# Substitutions in a minibinder against a ParB/Sulfiredoxin domain-containing protein

Target, from the Parcubacteria group: MKSPEGQEKSISWIRPNPNKEKGEVERVVKEFLNLEPTDENVNRLIEIIQEAPVVELGEEEWEQLNNTDSFHNVRSGHLEDAEEITEEYNQKLSQNNRRNFKKLLDSFTFGKEMEVPVIVKNKEGVTHLVSGNTRLMIARALGIKPKVIIVEI

Starting 65-residue minibinder: SRETDLERAQRLVEEIRAANSVTRRAEGEILRLLFLEAQRGEAARRAARELNDELDDLVDAIERQ

Computed backbone of the complex, before any changes:
Amino acid sequence: MKSPEGQEKSISWIRPNPNKEKGEVERVVKEFLNLEPTDENVNRLIEIIQEAPVVELGEEEWEQLNNTDSFHNVRSGHLEDAEEITEEYNQKLSQNNRRNFKKLLDSFTFGKEMEVPVIVKNKEGVTHLVSGNTRLMIARALGIKPKVIIVEI
Amino acid sequence: SRETDLERAQRLVEEIRAANSVTRRAEGEILRLLFLEAQRGEAARRAARELNDELDDLVDAIERQ
Repeated sequence: MKSPEGQEKSISWIRPNPNKEKGEVERVVKEFLNLEPTDENVNRLIEIIQEAPVVELGEEEWEQLNNTDSFHNVRSGHLEDAEEITEEYNQKLSQNNRRNFKKLLDSFTFGKEMEVPVIVKNKEGVTHLVSGNTRLMIARALGIKPKVIIVEI
Repeated sequence: SRETDLERAQRLVEEIRAANSVTRRAEGEILRLLFLEAQRGEAARRAARELNDELDDLVDAIERQ
């Protein structure tokens, strides 16, 4: 039987709404693409994201993904790594961060809809994560192959 | 050599941190096992959900007053 595919089928990967993450899109435009984050540049990237295909993130692509990043420190089989890193990022916030991590983990475990992470590849072939860092950390800890959007610019 | 009160307190803090690390690893392993159980089928998923909810309640009771 298809245990690894069963893991994929337990999660309904859905397309993101990039308008909900305009701040992250602006940051990528400015800091990764080295463009002014004008409405034109931001909306152009949003439109490209909305049209891009959802693909499976390969292991080699995963290992080469650049972000500000912490998921490279998450060992397979060690959910505590992902939780600890999440807590460190939100150290000045109360216990609410721990609940947010657990809510995402419950979505992985019990098969809820999950917005696919978004990755941008620049003209040099370097990749950077727009959104989905915690989702990728959990996926790494659980050994799940995530669905993602990769946008080449 | 004779340990100062501060050095003893620092060592005890490290012992507490090590014990907490073991506890967090055990919690992580429990959650991973619940994930694996939930993939086995609908009955196993329901059982895993019940235990997951009980664990959440226990953790909430310990961390919140």

The site had an acidic patch (target E80, E83 and E87), a largely hydrophobic surface (L105, F108, T109, F110, L142 and I144), and a neighboring charged pair (K102 and D106). The binder met it with its second and third helices.

All structures and outcomes here were computed, not measured. Each step modified the incumbent, the best design up to that point.

## Step 1: T to S at position 23, L to Y at position 31

Against the target, the S23/Y31 form was predicted to perform better than the starting design, and it became the incumbent. Binder loop position 23 made no stable contact either way, while Y31, in helix 2, lay against target K102 and L105 as leucine had. Binder R24 gained packing on target E83, and N52 lost its hydrogen bond to target D106. Neither substitution could be credited alone.

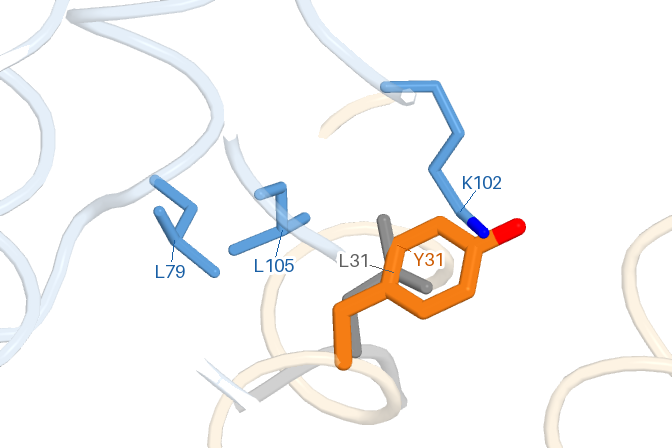
L to Y at position 31 near target L79, K102 and L105, with the old side chain gray, the new one orange and target residues blue. In every panel, a dashed line is a polar contact in that particular model; a bond that most other predictions lack is treated as absent in the text.

## Step 2: E to K at position 27, Y to Q at position 31

The predicted effect of K27 with Q31 was favorable, and both were carried forward alongside S23. In helix 2, binder E27 had placed a negative charge beside target E83; lysine turned that pairing into a salt bridge. Q31 kept contact with target L105 but not K102, and binder N52 regained its bond to target D106. The charge reversal was a plausible cause, though it was not isolated.

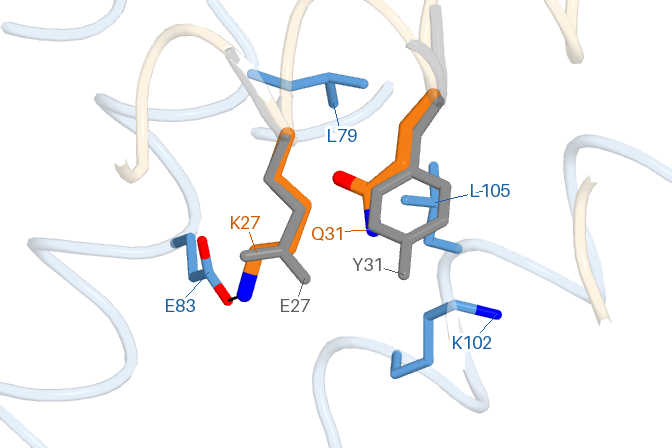
Y to Q at position 31 and E to K at position 27, near target L79, E83, K102 and L105.

## Step 3: G to E at position 28, N to R at position 52

Predicted affinity fell sharply with E28 and R52, so the incumbent stood. In helix 2, binder G28 had only grazed target L79; glutamate contacted and hydrogen-bonded to both H78 and L79. In helix 3, R52 traded hydrogen bonds to target K102 and D106 for a salt bridge to D106. The binder shifted, and its R24 gained a bridge to target E80 but lost the one to E87, along with packing on E83 and E84. The new bonds apparently did not compensate for the displacement.

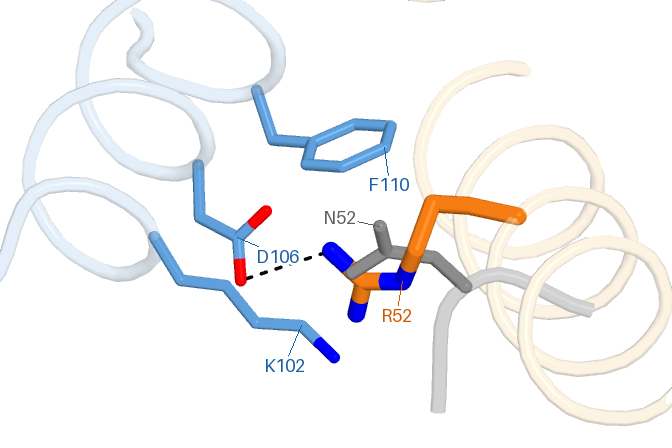
N to R at position 52, near target K102, D106 and F110.

## Step 4: E to K at position 42, R to N at position 49

Modelling K42 with N49 suggested essentially unchanged binding, and neither was kept. Both positions lay in binder helix 3. Position 42 had no stable contact with either charge, and N49 rested on target F110 as arginine had, suggesting that this contact needed no positive charge.

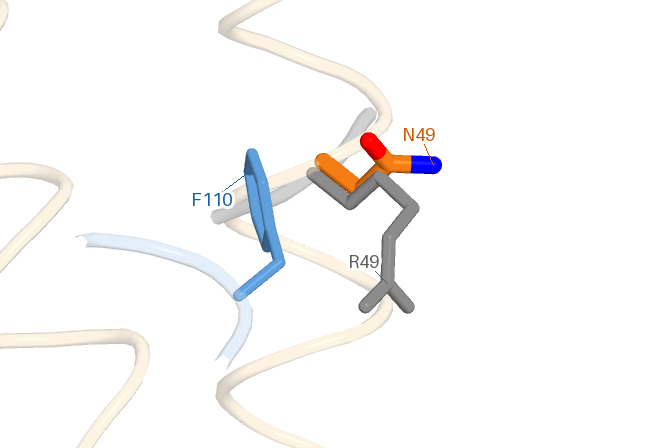
R to N at position 49, near target F110.

## Step 5: G to W at position 28, Q to Y at position 39

The W28/Y39 form was predicted to perform worse than the incumbent. Tryptophan spread across target L79, E80, E83, F101, K102 and L105. In helix 2, Y39 exchanged a hydrogen bond to the target T109 backbone for one to the F108 backbone, and touched S10, I11 and T109. However, binder R24 lost its bridge to target E87, and R25 its packing on E80. Added bulk may have disturbed the charged contacts.

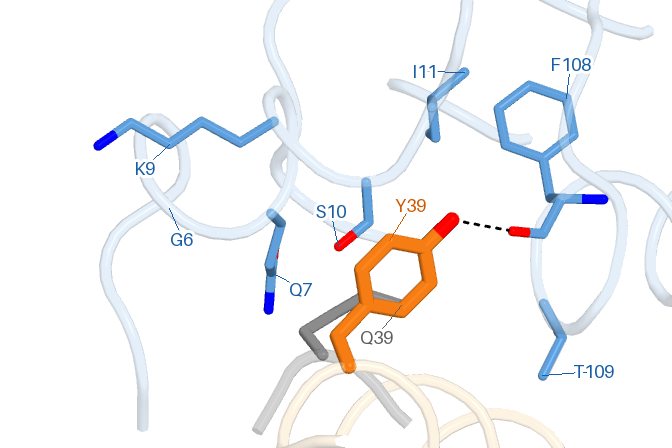
Q to Y at position 39, near target K9, S10, I11, F108 and T109.

## Step 6: R to E at position 24, A to P at position 38

The computed effect of E24 with P38 was strongly unfavorable, and no reliable binding arrangement emerged. Binder R24 had formed salt bridges with target E83 and E87, which would be expected to repel glutamate. A38 had nestled against target T109 and F110, and proline there could distort helix 2. Either substitution might have been enough.

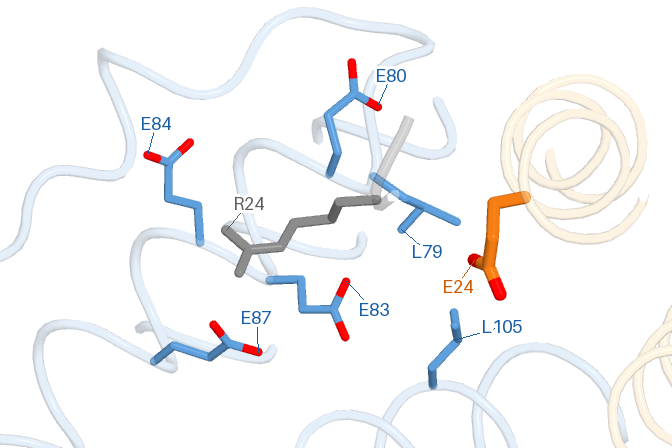
R to E at position 24, overlaid on the earlier design's pose, near target E80, E83, E84 and E87.

## Step 7: G to Y at position 28, Q to W at position 39

Predicted affinity dropped steeply with Y28 and W39. Tyrosine covered much of the surface that W28 had reached and hydrogen-bonded to target E83. W39 lay against target K9, giving up the bond to the T109 backbone. Binder R24 again lost its bridge to target E87, plus packing on E83 and E84, suggesting that a large residue at 28 competed with it.

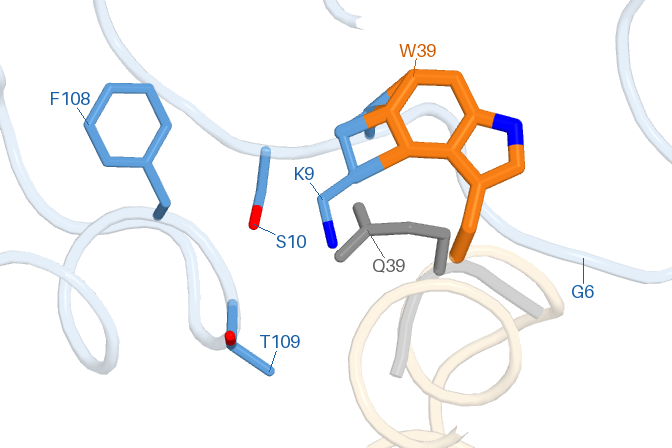
Q to W at position 39, near target K9, S10, F108 and T109.

## Step 8: R to T at position 25, G to H at position 28

Modelling T25 with H28 suggested much poorer binding. In helix 2, the short threonine scarcely reached target E80, with which arginine had formed a salt bridge. Histidine sat against target L79, E80 and E83, hydrogen-bonding to the last, while binder R24 lost its packing across the acidic patch. Crowding and the missing bridge could both have contributed.

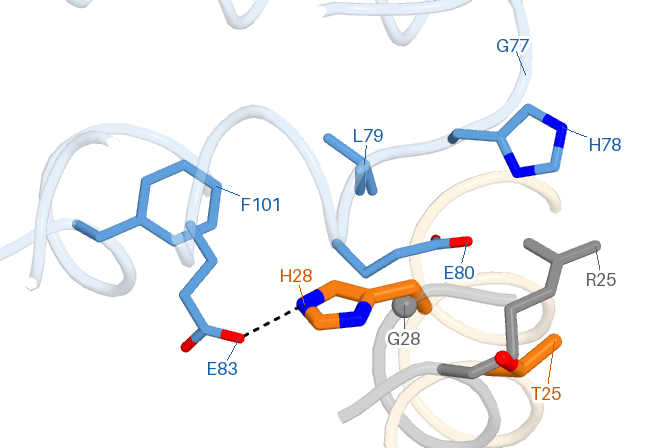
G to H at position 28 and R to T at position 25, near target H78, L79, E80 and E83.

## Step 9: R to Q at position 25, R to M at position 32

The Q25/M32 form was predicted to perform on a par with the incumbent, which stayed. Glutamine kept the packing on target E80 without the salt bridge. In helix 2, methionine preserved arginine's contacts with target G77 and L142 and added L79. Reach may have mattered more than positive charge at both positions.

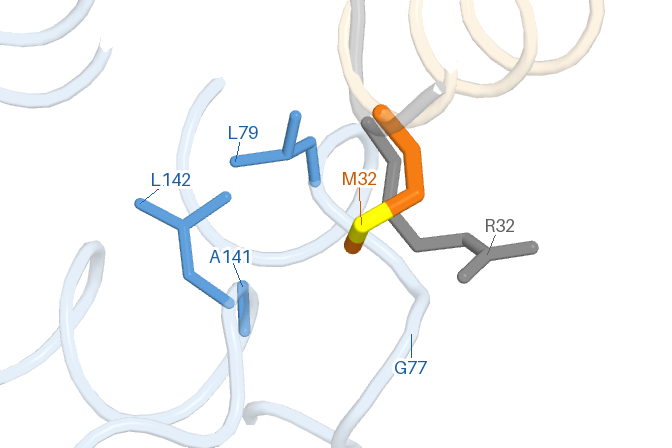
R to M at position 32, near target G77, L79, A141 and L142.

## Step 10: G to A at position 28, E to D at position 42

The predicted effect of A28 with D42 was neutral, and neither was adopted. Alanine fitted against target L79 and E80, while the previously uninvolved position 42 just brushed target Q7. Binder R25 and R32 lost packing on target E80 and G77, respectively, but R24 held its contacts. There seemed to be room for a methyl group at 28.

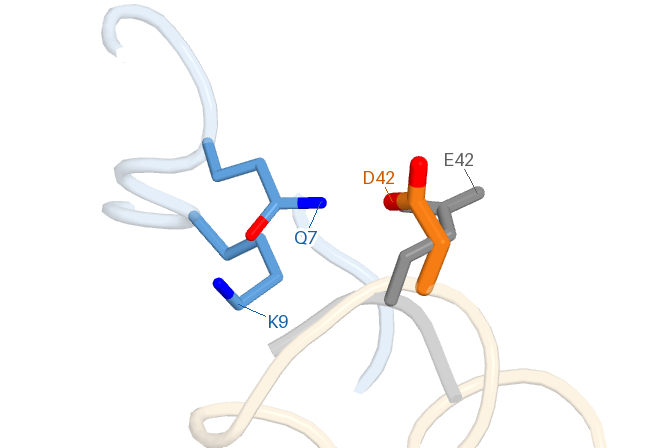
E to D at position 42, near target Q7 and K9.

## Step 11: E to Q at position 42, D to G at position 56

Predicted affinity stayed level with Q42 and G56, leaving the incumbent in place. Position 42 still had no lasting contact. In helix 3, glycine removed both a salt bridge to target K102 and a like-charge approach to D106, changes that may have offset each other.

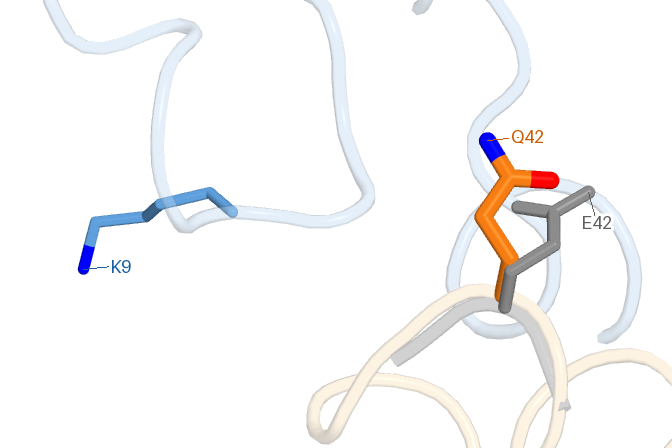
E to Q at position 42, near target K9.

## Step 12: R to D at position 32, R to D at position 45

Modelling D32 with D45 suggested far weaker binding. Binder R32 had lain on target G77 and L142, and R45, in helix 3, on K9 and F110 despite sharing the lysine's charge. Neither aspartate held a contact, and the binder moved. Short, charged side chains were probably poor replacements for arginine's long hydrocarbon stem.

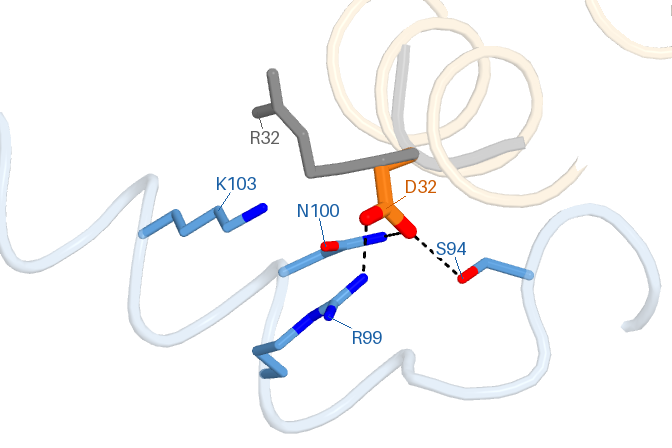
R to D at position 32, with the old binder overlaid on the new pose, near target S94, R99, N100 and K103.

## Step 13: Q to Y at position 31, R to K at position 49

The Y31/K49 form was predicted to roughly match the incumbent and was not kept. Tyrosine recovered contact with target K102 alongside L105, and lysine stayed on F110. Binder A48 gained packing on target F110 as R45 lost it, and Q39 lost its bond to the T109 backbone. The tie hinted that K27, more than Q31, explained the gain in step 2.

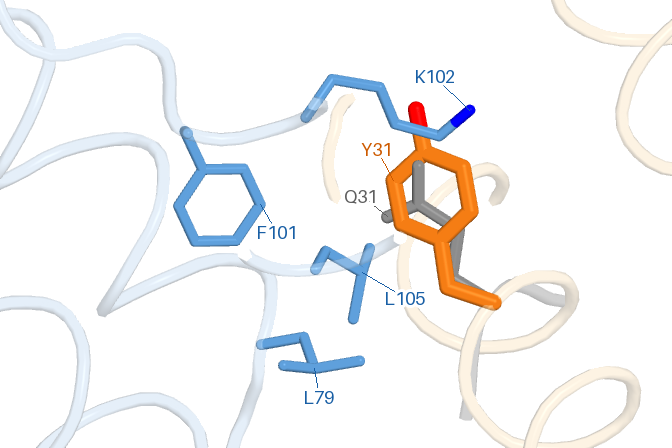
Q to Y at position 31, near target L79, F101, K102 and L105.

## Step 14: R to F at position 24, N to D at position 52

The computed effect of F24 with D52 was unfavorable. Phenylalanine covered the target's acidic patch but could not replace the salt bridges to E83 and E87. D52 formed a bridge to target K102, yet put a negative charge beside D106, where asparagine had hydrogen-bonded to both. Either loss of complementarity could have contributed.

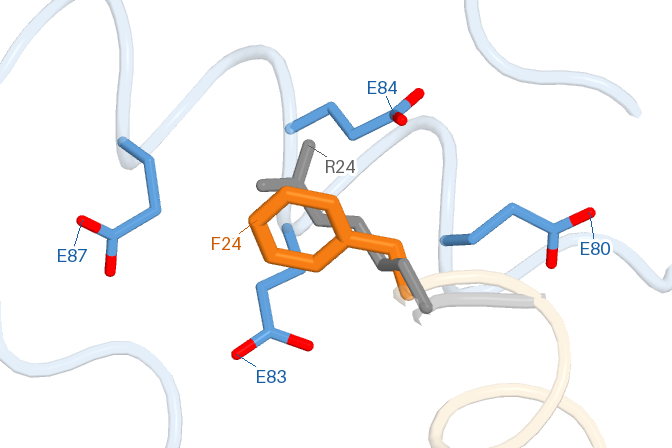
R to F at position 24, near target E80, E83, E84 and E87.

## Step 15: L to H at position 34, R to V at position 49

Predicted affinity fell sharply with H34 and V49, and the binder could not be placed reliably. In helix 2, binder L34 had only skimmed target T109, while R49 had rested on F110. Those contacts did not explain so large a loss; the binder's own fold may have suffered.

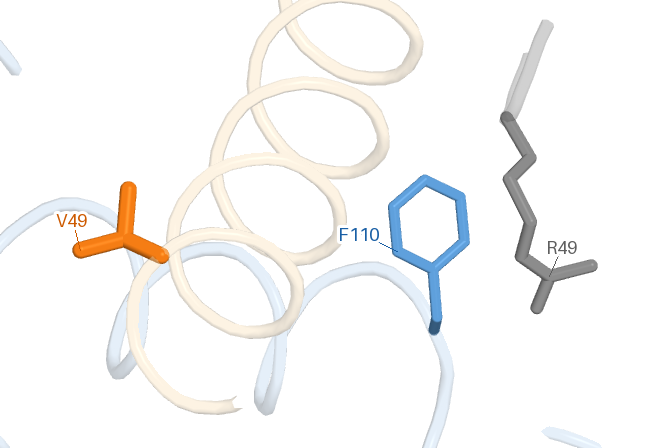
R to V at position 49, overlaid on the earlier design's pose, near target F110.

## Step 16: Q to E at position 31, A to V at position 48

Modelling E31 with V48 suggested much poorer binding. Glutamate kept the contact with target L105 but brought negative charge near E83. In helix 3, valine pressed against target F110, which alanine had hardly reached. Binder R24 lost its packing on the acidic patch, perhaps through repulsion at 31 or added bulk at 48.

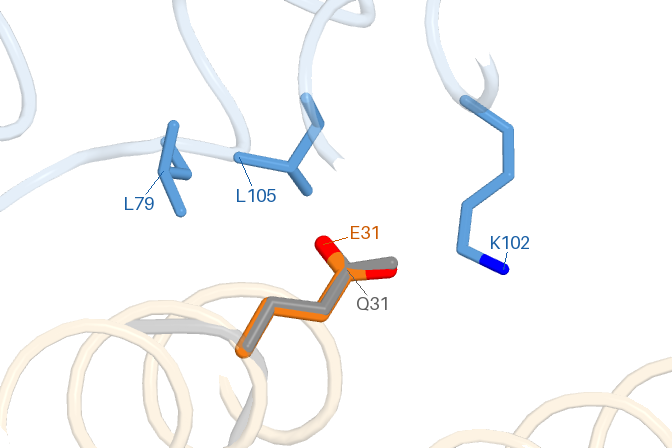
Q to E at position 31, near target L79, K102 and L105.

## Step 17: R to K at position 24, N to A at position 52

The K24/A52 form was predicted to perform about as well as the incumbent, which remained. Lysine kept the bridge to target E87 and packing on E84, though not the contacts with E80 and E83. Alanine stayed on target F110 without asparagine's hydrogen bonds. Those bonds appeared dispensable, and a different cation seemed sufficient at 24.

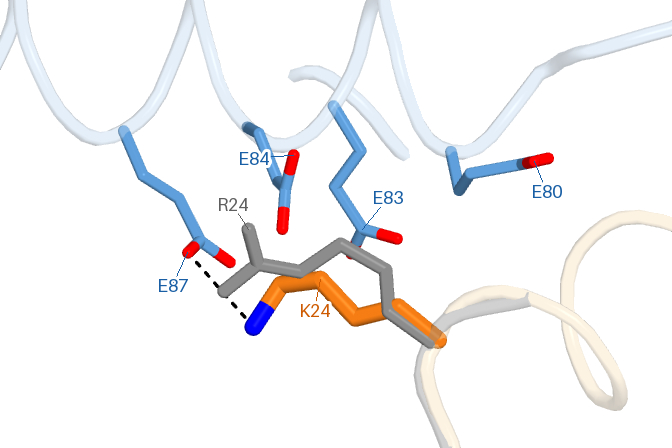
R to K at position 24, near target E80, E83, E84 and E87.

## Step 18: R to H at position 25, R to L at position 49

The predicted effect of H25 with L49 was neutral, and neither was retained. Histidine replaced the salt bridge to target E80 with a hydrogen bond and kept the packing, while leucine took over the contact with F110. Binder R24 lost packing on target E83, apparently at little cost.

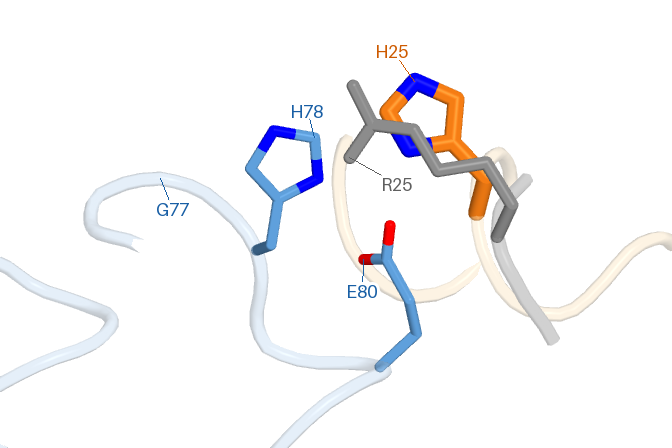
R to H at position 25, near target G77, H78 and E80.

## Step 19: R to E at position 25, F to V at position 35

Predicted affinity dropped steeply with E25 and V35. Glutamate set a like charge against target E80 in place of a salt bridge. In helix 2, binder F35 had spanned target F108, T109, L142 and I144, whereas valine reached only T109 and L142. Repulsion and reduced hydrophobic contact were both plausible causes.

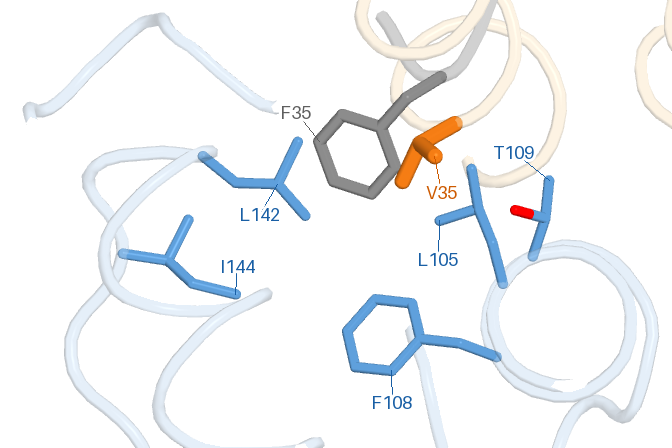
F to V at position 35, near target L105, F108, T109, L142 and I144.

## The final design and what the target favored

The best design came from step 2 and carried T to S at position 23, E to K at position 27 and L to Q at position 31. It was predicted to bind far better than the start, with a confidently modelled interface.

Final sequence: SRETDLERAQRLVEEIRAANSVSRRAKGEIQRLLFLEAQRGEAARRAARELNDELDDLVDAIERQ

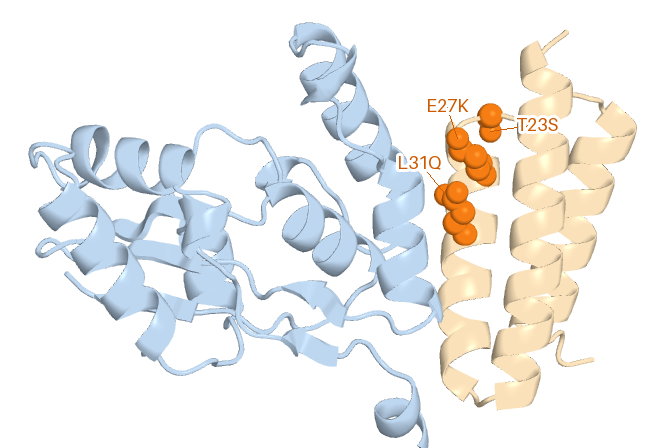
The whole final complex, with the target pale blue, the binder pale orange and side chains differing from the start as orange spheres.

Because substitutions came in pairs, preferences at single positions remained inferences. The predictions favored positive charge facing the target's acidic patch: R or K at binder position 24 for E87, and K at 27 for E83. Position 25 accepted R, Q or H against target E80. On the hydrophobic surface, they favored a large aromatic residue at 35, a long side chain such as R or M at 32, and retention of A38, Q39 and R45. Position 31 suited uncharged Q or Y beside target L105, while 42, 49, 52 and 56 each tolerated some variation.

The predictions argued against acidic residues at binder positions 24, 25, 27 and 31, aspartate at 32 and 45, proline within helix 2, and anything larger than alanine at 28, where extra contacts repeatedly came with a loosening of binder R24 from the acidic patch.